# Nanobody replacements against a Pleurodeles waltl B30.2/SPRY domain-containing protein

The target is a B30.2/SPRY domain-containing protein from Pleurodeles waltl.

Target sequence: MVLVSIVLFSVLGHIGADPRGGQNCTCLGRRCEVSETVLLDPDTASRWLVLSEGERRVRRSNVEQDIPDHFRKFNEACVLGRSGFSTGQHYWEVQLLQEGDGWSLGVASDTASLEEWVIEEPEAGVWVVARWGRKGQYVALTSLQATPLTLHEEPVRLGVHLDYEGGRLSLCNADTMEHLYTFTEAGFTDRVYPYLHLGLFAEMRLD

Starting nanobody, numbered sequentially along the chain: QVQLQESGGGLVQAGGSLRLSCAASGNIFSIFAIGWYRQAPGKEREFVAAITSDGDTYYADSVKGRFTISRDNAKNTVYLQMNSLKPEDTAVYYCASFFRGYWGQGTQVTVSS

In silico complex, binder last:
Amino acid sequence: MVLVSIVLFSVLGHIGADPRGGQNCTCLGRRCEVSETVLLDPDTASRWLVLSEGERRVRRSNVEQDIPDHFRKFNEACVLGRSGFSTGQHYWEVQLLQEGDGWSLGVASDTASLEEWVIEEPEAGVWVVARWGRKGQYVALTSLQATPLTLHEEPVRLGVHLDYEGGRLSLCNADTMEHLYTFTEAGFTDRVYPYLHLGLFAEMRLD
Amino acid sequence: QVQLQESGGGLVQAGGSLRLSCAASGNIFSIFAIGWYRQAPGKEREFVAAITSDGDTYYADSVKGRFTISRDNAKNTVYLQMNSLKPEDTAVYYCASFFRGYWGQGTQVTVSS
């Protein structure tokens, strides 16, 4: 009698609270302390980026912006979130307003902006899923030879879930609940920040 | 080691032509968009043109119809054919990988009136 009830609930494929781990936040069914409101950090934003809507919206510019330099500014069209994390579980969503010729999305250590080049791989402190080219090749940047991803639906909104102590970063389609990729055993040793990298003509918004 | 190596800059009369070349390493060339930025004296750097690994092209409005970007997969090289050059095209031209942030040293293009 009890076994029949368990089977019926598991077949529904629903998103709900995990009775063993607490309240899930979003599309991944994972516990987190809170859904984050992520603001972008203008001090890290490349001069190739234009921030708007109270630092929740970012677009790739064709002209380098005439703004003050900062030692934390990326040379490439990248930007960090204003708040970094060194503990706990955190979740945020990013809207893909314009795909452009690609983008990268995830987390990076605070030293990523100090490099002349951003090397988007875990050994360099950058954990991202990316979309390459107009036709949309999705990859997880697990090494220089990226791991291809097969998606059933083109995402418009991506969810990012960070489990700092668990050494996990997960990405999903926030509308369909489709899991895209999970970095495991990430070995976070530094504070990590939300990270966006915009290709030509790309535009994104934080929720 | 990833390198972008530029060539083809120089001095040319207004209305003339130049072709810039950018040799790229194979993995950059096969994956990422490659192209050109430029910086004129006292101005901000600006996008000029890019070509994706699958051959799609993008141009700044100021150069459309005059500049043509192309690629040679056998040589891992991107070309910028610059026709109908104007004095306002005078700048240092940088080859760049637009997504992974690799840049060349720049090559001077000077268009005399």
């Amino acid at each position: 009698m009890v076994l029949v009830s368990i089977v019926l609930f598991s077949v529904l494929g629903h998103i709900g609270a995990d009775p063993r781990g607490g309240q899930n936040c979003t599309c991944l069914g994972r516990r987190c302390e809170v859904s984050e409101t992520v603001l972008l950090d203008p001090d890290t934003a490349s001069r190739w980026l234009v921030l708007s809507e109270g630092e929740r919206r970012v677009r790739r510019s064709n002209v380098e912006q005439d703004i003050p330099d900062h030692f934390r500014k990326f040379n490439e069209a990248c930007v960090l979130g204003r708040s970094g994390f060194s503990t706990g579980q955190h979740y945020w969503e990013v809207q893909l307003l314009q795909e452009g010729d690609g983008w990268s999305l995830g987390v990076a250590s605070d030293t990523a902006s100090l490099e002349e080049w951003v090397i988007e791989e875990p050994e360099a402190g950058v954990w991202v899923v990316a979309r390459w080219g107009r036709k949309g090749q999705y990859v997880a940047l697990t090494s220089l030879q990226a791991t291809p991803l097969t998606l059933h639906e083109e995402p418009v909104r991506l969810g990012v879930h960070l489990d700092y102590e668990g050494g996990r970063l997960s990405l999903c389609n926030a509308d369909t609940m489709e899991h895209l990729y999970t970095f495991t055993e990430a070995g976070f040793t530094d504070r990590v920040y939300p990270y966006l990298h915009l290709g030509l003509f790309a535009e994104m918004r934080l929720d | 080691q990833v390198q972008l190596q530029e060539s083809g800059g120089g001095l040319v009369q207004a209305g003339g032509s130049l072709r810039l070349s950018c040799a790229a390493s194979g993995n950059i060339f096969s994956i990422f968009a490659i192209g050109w930025y430029r910086q004129a004296p006292g101005k901000e750097r600006e996008f000029v043109a890019a070509i994706t690994s699958d051959g799609d092209t993008y141009y700044a409005d100021s150069v459309k119809g005059r500049f043509t970007i192309s690629r040679d997969n056998a040589k891992n090289t991107v070309y910028l054919q610059m026709n109908s050059l104007k004095p306002e095209d005078t700048a240092v031209y940088y080859c760049a990988s637009f997504f992974r942030g690799y840049w060349g040293q720049g090559t001077q293009v000077t268009v005399s009136s």

All structures and binding outcomes here are computed predictions, and none comes from an assay.

## Positions 58, 99 and 101

The first candidate changes the binder's Tyr58 to Gln in CDR2 and Phe99 to Tyr in CDR3. Tyr58 lies against the target's Arg134 and Phe201, while Phe99 sits among the target's Gly102, Trp103, Ser104, Trp132, His197, Leu198 and Gly199. By the model, the candidate is about as likely to bind as the start, which remains the working design. Gln58 touches the target's Asn62 and Phe201, and Tyr99 keeps only Trp132. The contacts do not explain why so much can be lost at so little cost.

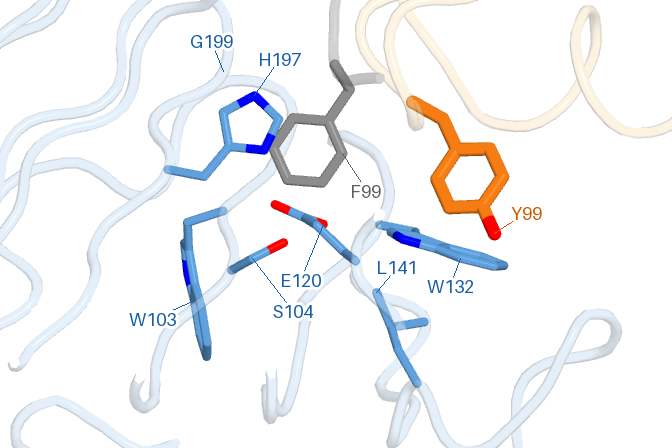
Phe99 to Tyr near the target's Trp103, Trp132 and His197, with the old side chain gray, the new one orange and target residues blue. Throughout, dashed lines are the polar contacts of just the one model drawn; the description keeps to bonds found in a majority of the models.

Next come Tyr58 to Leu and, in CDR3, Gly101 to Arg. The tyrosine rests on the target's Arg134 and Phe201, and the glycine only grazes its Glu76 and Trp117. This candidate is more likely to bind, by the model, and becomes the working design. Leu58 meets the target's Asn62, while Arg101 remains only loosely in touch with the same neighbours. The pose shifts, bringing the binder's Phe47, Thr52 and Asp54 onto the target's Trp48, Phe201 and Arg134, respectively. The binder's Glu44 also leaves the target's Asp66, so relief of charge repulsion may contribute.

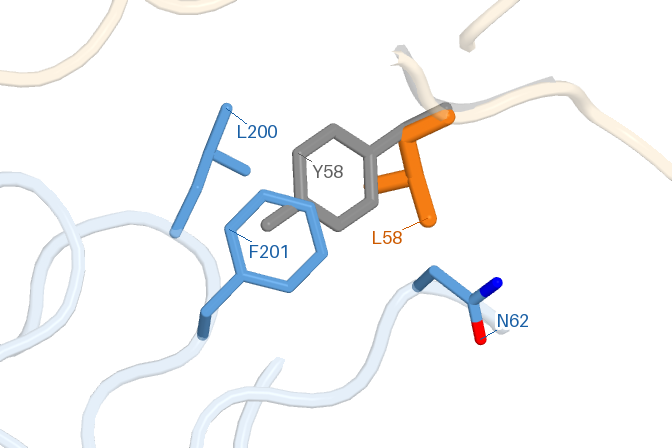
Tyr58 to Leu beside the target's Asn62, Leu200 and Phe201, with the old binder laid onto the new pose.

## CDR1 and its partners around the target's Trp132

In CDR1, Ile31 goes to Leu and Phe32 to Val. Both old side chains lean on the target's Trp132, and Ile31 also reaches its Gln137. The model makes this candidate far less likely to bind, so neither replacement is kept. Val32 still touches Trp132, but Leu31 only brushes the area, and in the shifted pose the binder's Arg100 loses Trp132 too. Valine probably cannot cover a tryptophan as a broad aromatic ring does.

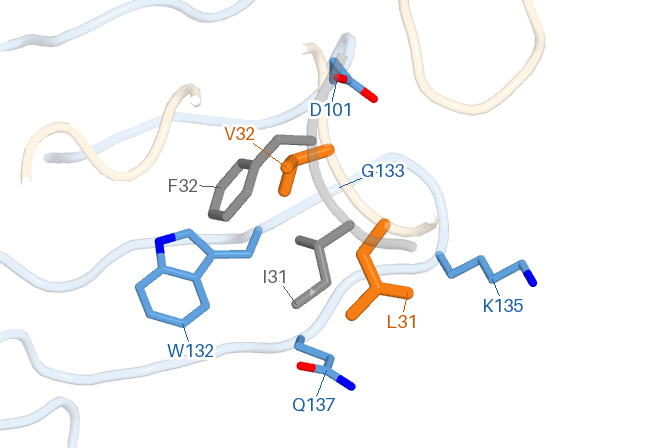
Ile31 to Leu and Phe32 to Val near the target's Trp132, Gly133 and Gln137.

Another candidate pairs Phe32 to Ile with Leu58 to Ile, replacing binder residues that contact the target's Trp132 and Asn62, respectively. It is much less likely to bind, by the model, and is dropped. No reliable pose emerges, so there are no new contacts to read. Losing the ring at 32 is a plausible cause, although isoleucine's branching next to the backbone could also be awkward at 58.

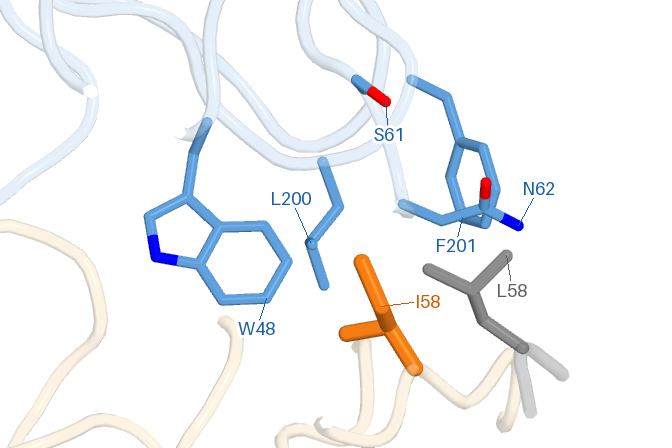
Leu58 to Ile with the target's Trp48, Asn62, Leu200 and Phe201.

Phe32 to Leu is then combined with Phe99 to Glu. Both binder rings touch the target's Trp132, and Phe99 also fills the site between its Gly102 and His197. Binding becomes far less likely in the model, and the working design stays. The complex cannot be placed with confidence. Glutamate would have to shed water to enter a largely uncharged site, but the simultaneous loss of Phe32 could be enough by itself.

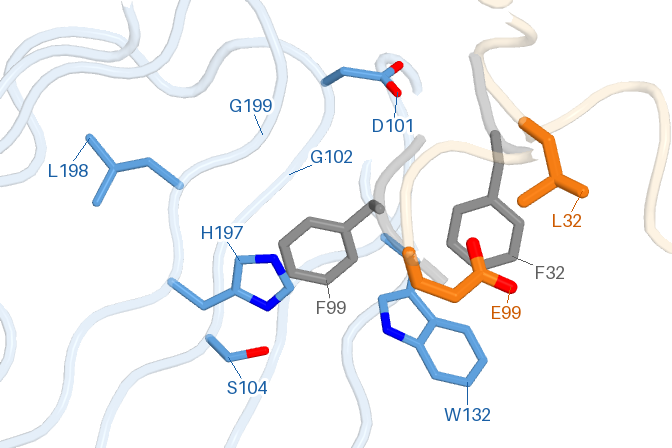
Phe99 to Glu and Phe32 to Leu near the target's Gly102, Trp132 and His197, with the variant laid onto the earlier design's pose.

The following replacements are Tyr59 to Asn in CDR2 and Arg100 to Leu in CDR3. Tyr59 hardly reaches the target's Asn62, whereas Arg100 lies against its Trp132. The model rates the pair less likely to bind, and it is set aside. Neither new residue holds a steady contact, and the binder moves, losing its contacts from Phe47, Thr52 and Asp54. Arginine's long chain and flat, charged tip suit a tryptophan face, so the shorter leucine is the likelier culprit.

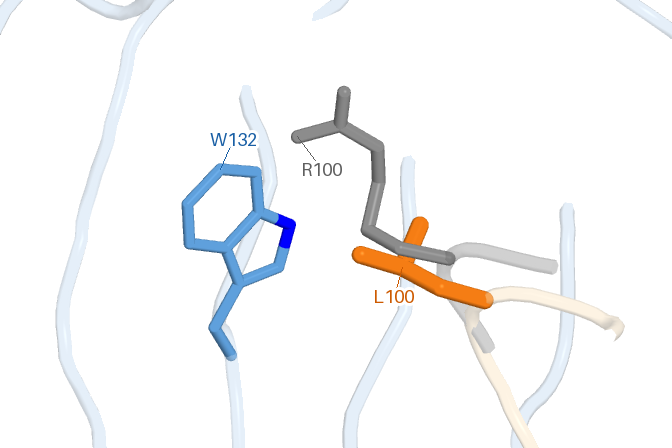
Arg100 to Leu beside the target's Trp132.

Phe32 to Asp comes with Ala50 to Leu in CDR2. The phenylalanine covers the target's Trp132, and the alanine sits just at the edge of its Leu200. By the model, this candidate is far less likely to bind and is not carried forward. It yields no dependable pose. A small, charged aspartate is a poor stand-in for an aromatic ring. Phe32 has never been changed alone, but large losses with Val, Ile, Leu and Asp together suggest that the ring matters.

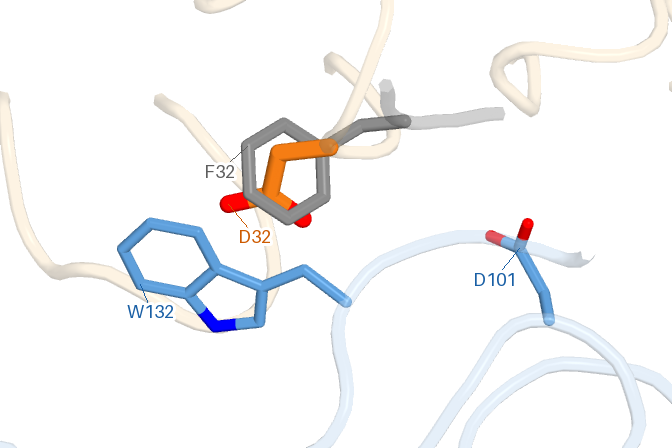
Phe32 to Asp near the target's Asp101 and Trp132.

## CDR3 and the target's Gly102 to Ser104 strand

Phe99 to Tyr returns, now with Arg101 to Ile. The binder's Phe99 occupies the site lined by the target's Gly102, Trp103 and His197, and Arg101 skims its Glu76 and Trp117. The result is less likely to bind, by the model, leaving the working design unchanged. Tyr99 makes hydrogen bonds to the target's Ser104 and the neighbouring backbone, and Ile101 touches its Trp48 and Glu76. However, the pose shifts and the binder's Asp54 loses a salt bridge to the target's Arg134. The new hydrogen bonds may not repay that change and the removal of a positive charge near Glu76.

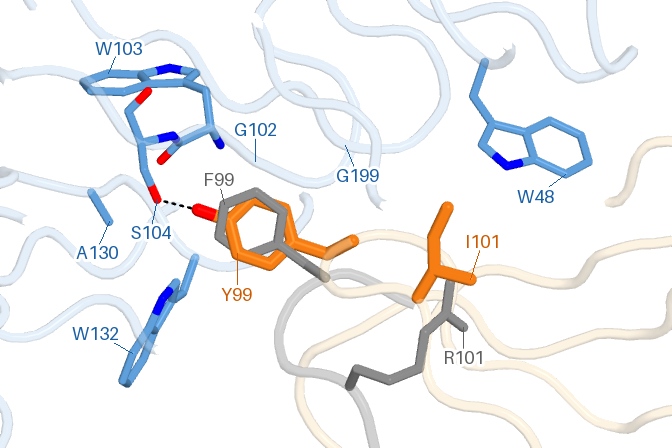
Phe99 to Tyr and Arg101 to Ile among the target's Trp48, Trp103, Ser104 and Trp132.

The next candidate takes Leu58 to Tyr and Phe99 to Met. The leucine touches the target's Asn62, and the phenylalanine spans the site from its Gly102 to Gly199. The model finds this candidate more likely to bind, and both replacements enter the working design. Tyr58 contacts the target's Asn62, Leu200 and Phe201, with a hydrogen bond to the Phe201 backbone. Met99 keeps the target's Gly102, Trp103, His197 and Gly199, and the binder's Thr52 gains the target's Asp101. Flexible methionine may fit the site comfortably, though its share cannot be separated from the tyrosine's.

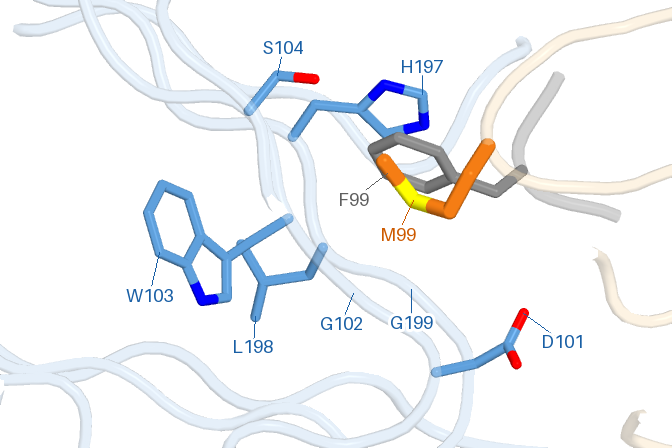
Phe99 to Met among the target's Gly102, Trp103, His197 and Gly199.

Within CDR3, Phe98 goes to Asn and Arg101 to Lys. Phe98 only grazes the target's Arg60, while Arg101 now forms a salt bridge with its Glu76 and rests on its Trp117. The candidate is far less likely to bind, by the model, and is discarded. Asn98 makes hydrogen bonds to the target's Asp101 and Leu200 backbone. Lys101 keeps Trp117 but loses the salt bridge and ends up near the positive Arg60. The shifted pose also puts the binder's Glu44 near the target's Glu64 and Asp66, so repulsion probably helps outweigh the added hydrogen bonds.

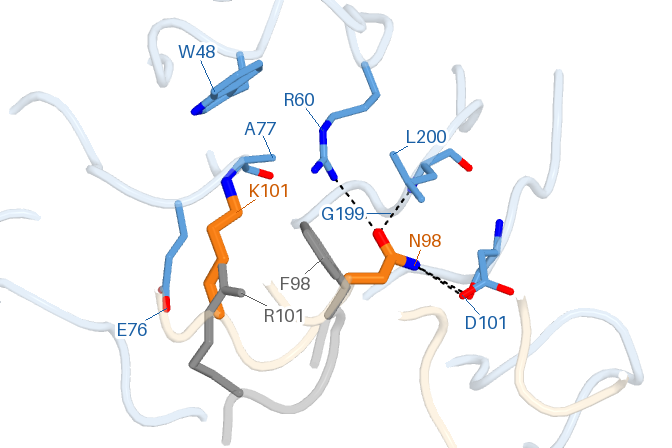
Phe98 to Asn and Arg101 to Lys near the target's Arg60, Glu76, Asp101 and Leu200.

## CDR2 and the surface around the target's Leu200 and Phe201

The binder's Asp54 to Glu and Asp56 to Ser replace aspartates that each form a salt bridge with the target's Arg134, with Asp56 also touching its Phe201. The modelled likelihood of binding is essentially unchanged, and the aspartates stay. Glu54 still touches Arg134 and Ser56 still touches Phe201, but the salt bridges are gone. These charge pairs seem to add little, perhaps because water competes for them.

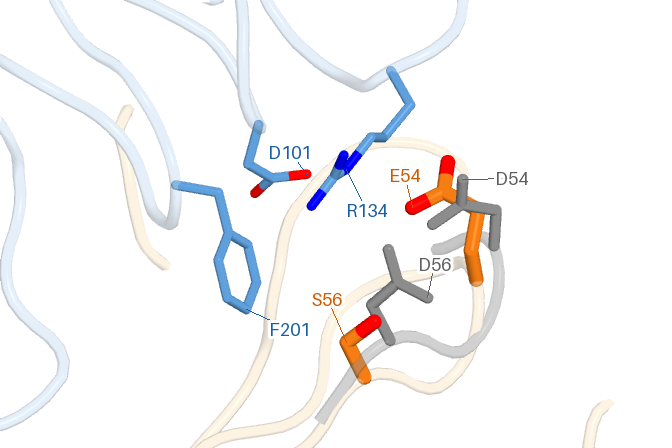
Asp54 to Glu and Asp56 to Ser beside the target's Arg134 and Phe201.

Tyr59 to Leu and Phe98 to Leu alter binder residues that lightly brush the target's Asn62 and Arg60, respectively. By the model, the candidate is about as likely to bind as the working design, which is retained. Leu59 remains peripheral, Leu98 reaches the target's Leu200, and the binder's Arg100 gains a salt bridge with the target's Glu121. Neither ring appears essential when a nonpolar side chain takes its place.

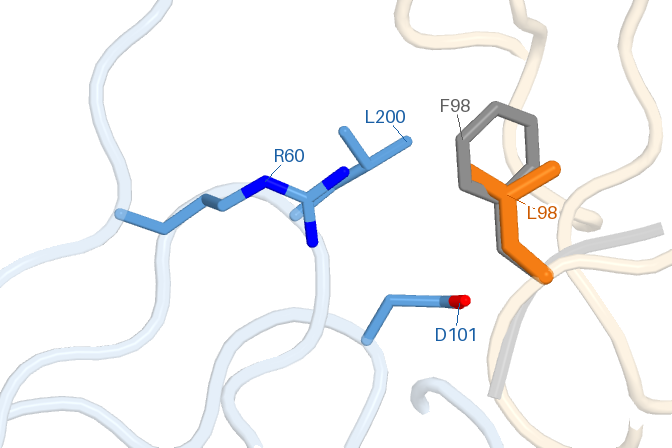
Phe98 to Leu near the target's Arg60, Asp101 and Leu200.

Ala33 to Lys in CDR1 accompanies Tyr58 to Thr. The backbone of Ala33 forms a hydrogen bond with the target's Asp101, and Tyr58 lies across its Asn62, Leu200 and Phe201. The model judges the candidate far less likely to bind, and it is rejected. No trustworthy pose is found. Lysine may be too long for the alanine's space despite the nearby acid, or threonine, branched like isoleucine, may suit position 58 poorly.

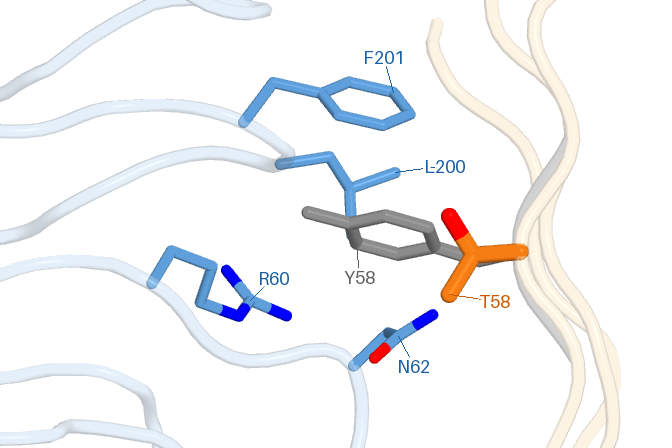
Tyr58 to Thr near the target's Asn62, Leu200 and Phe201, with the variant laid onto the earlier design's pose.

Thr52 to Ser is tried with Asp56 to Ser. The binder's Thr52 sits against the target's Asp101 and Phe201, and Asp56 engages its Arg134 and Phe201. Binding is less likely, by the model, so both old residues remain. Ser56 keeps Phe201, but Ser52 makes only glancing contacts, and the binder's Ala33 loses its hydrogen bond. Because Ser56 was tolerated alongside Glu54, the missing threonine methyl group is the more probable cause.

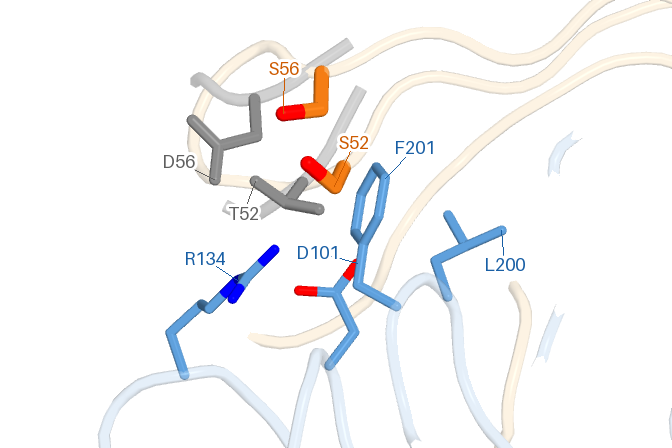
Thr52 to Ser and Asp56 to Ser near the target's Asp101, Arg134 and Phe201.

At the same positions, Thr52 goes to Asp and Asp56 to Tyr, again replacing side chains that touch the target's Phe201 and, respectively, its Asp101 and Arg134. This candidate comes out far less likely to bind in the model and is not adopted. The pose shifts, with Tyr56 lying against Arg134, Asp52 scarcely reaching it, and both losing Phe201. An aspartate at 52 may be repelled by the target's Asp101, and the bulk of Tyr56 could add to the displacement.

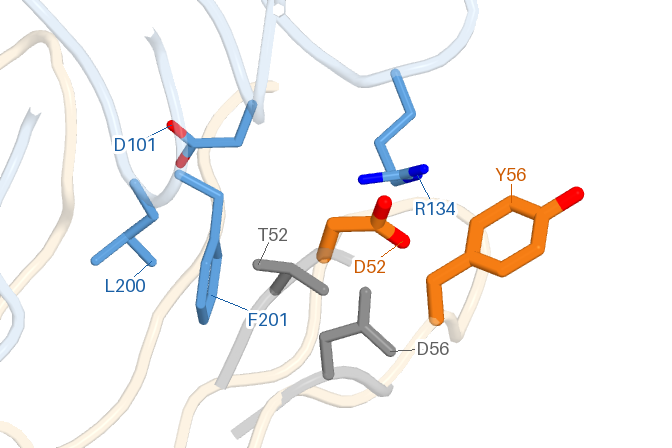
Thr52 to Asp and Asp56 to Tyr near the target's Asp101, Arg134 and Phe201.

Ala50 to Tyr is paired with Tyr58 to Asn. The binder's Ala50 just reaches the target's Leu200, which Tyr58 covers along with Asn62 and Phe201. By the model, this candidate is more likely to bind, and it becomes the working design. Tyr50 now rests on Leu200, and Asn58 makes a hydrogen bond to the Asn62 backbone, although the binder's Ala33 and Thr52 lose contact with the target's Asp101. The replacements may cooperate, with the smaller asparagine leaving room for a ring at 50.

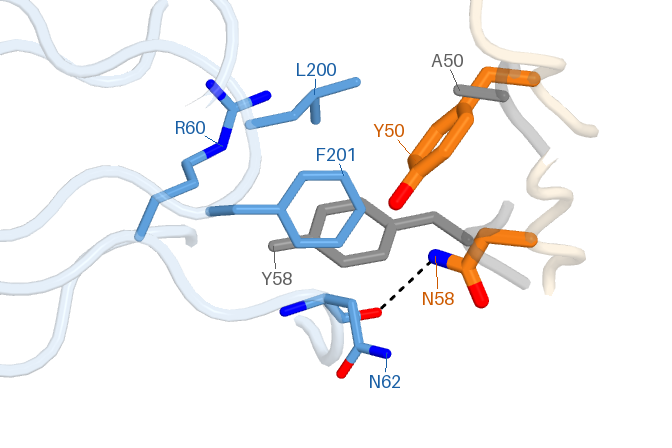
Tyr58 to Asn and Ala50 to Tyr near the target's Asn62, Leu200 and Phe201.

## The whole interface

That candidate is the best overall, carrying Ala50 to Tyr, Tyr58 to Asn, Phe99 to Met and Gly101 to Arg. It has a confidently predicted interface and is far more likely to bind than the start, by the model.

Final sequence: QVQLQESGGGLVQAGGSLRLSCAASGNIFSIFAIGWYRQAPGKEREFVAYITSDGDTNYADSVKGRFTISRDNAKNTVYLQMNSLKPEDTAVYYCASFMRRYWGQGTQVTVSS

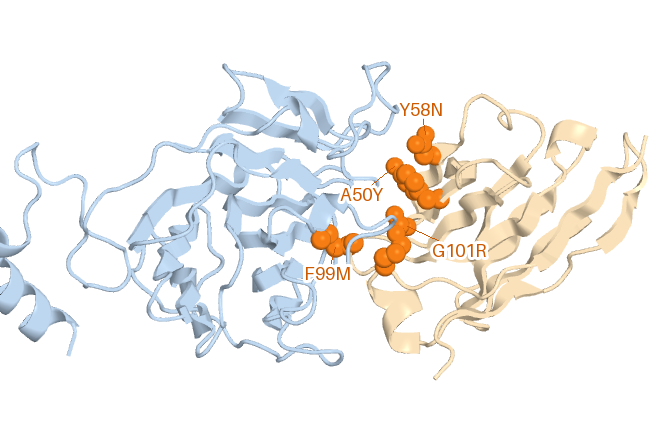
The final complex, with the target pale blue, the binder pale orange and side chains that differ from the start as orange spheres.

The predictions favor covering the target's tryptophans. The binder's Ile31, Phe32 and Arg100 gather on Trp132, with an aromatic ring at 32 the most consistent preference. Framework residues Tyr37, Arg45 and Trp103 meet the target's Trp117, and Phe47 meets its Trp48. In CDR3, the predictions favor an uncharged side chain such as methionine at 99, against the target's Gly102, Trp103 and His197, and arginine at 101, between its Glu76 and Trp117. In CDR2, they favor threonine at 52 and tyrosine at 50 on the target's Leu200, paired with asparagine at 58.

Since every replacement came with a partner, the cautions are inferences. The predictions argue against removing the ring at 32, putting charge at 33, 52 or 99, using isoleucine or threonine at 58, and replacing the arginines at 100 and 101. They also disfavor poses that bring like charges together, even when those poses add hydrogen bonds.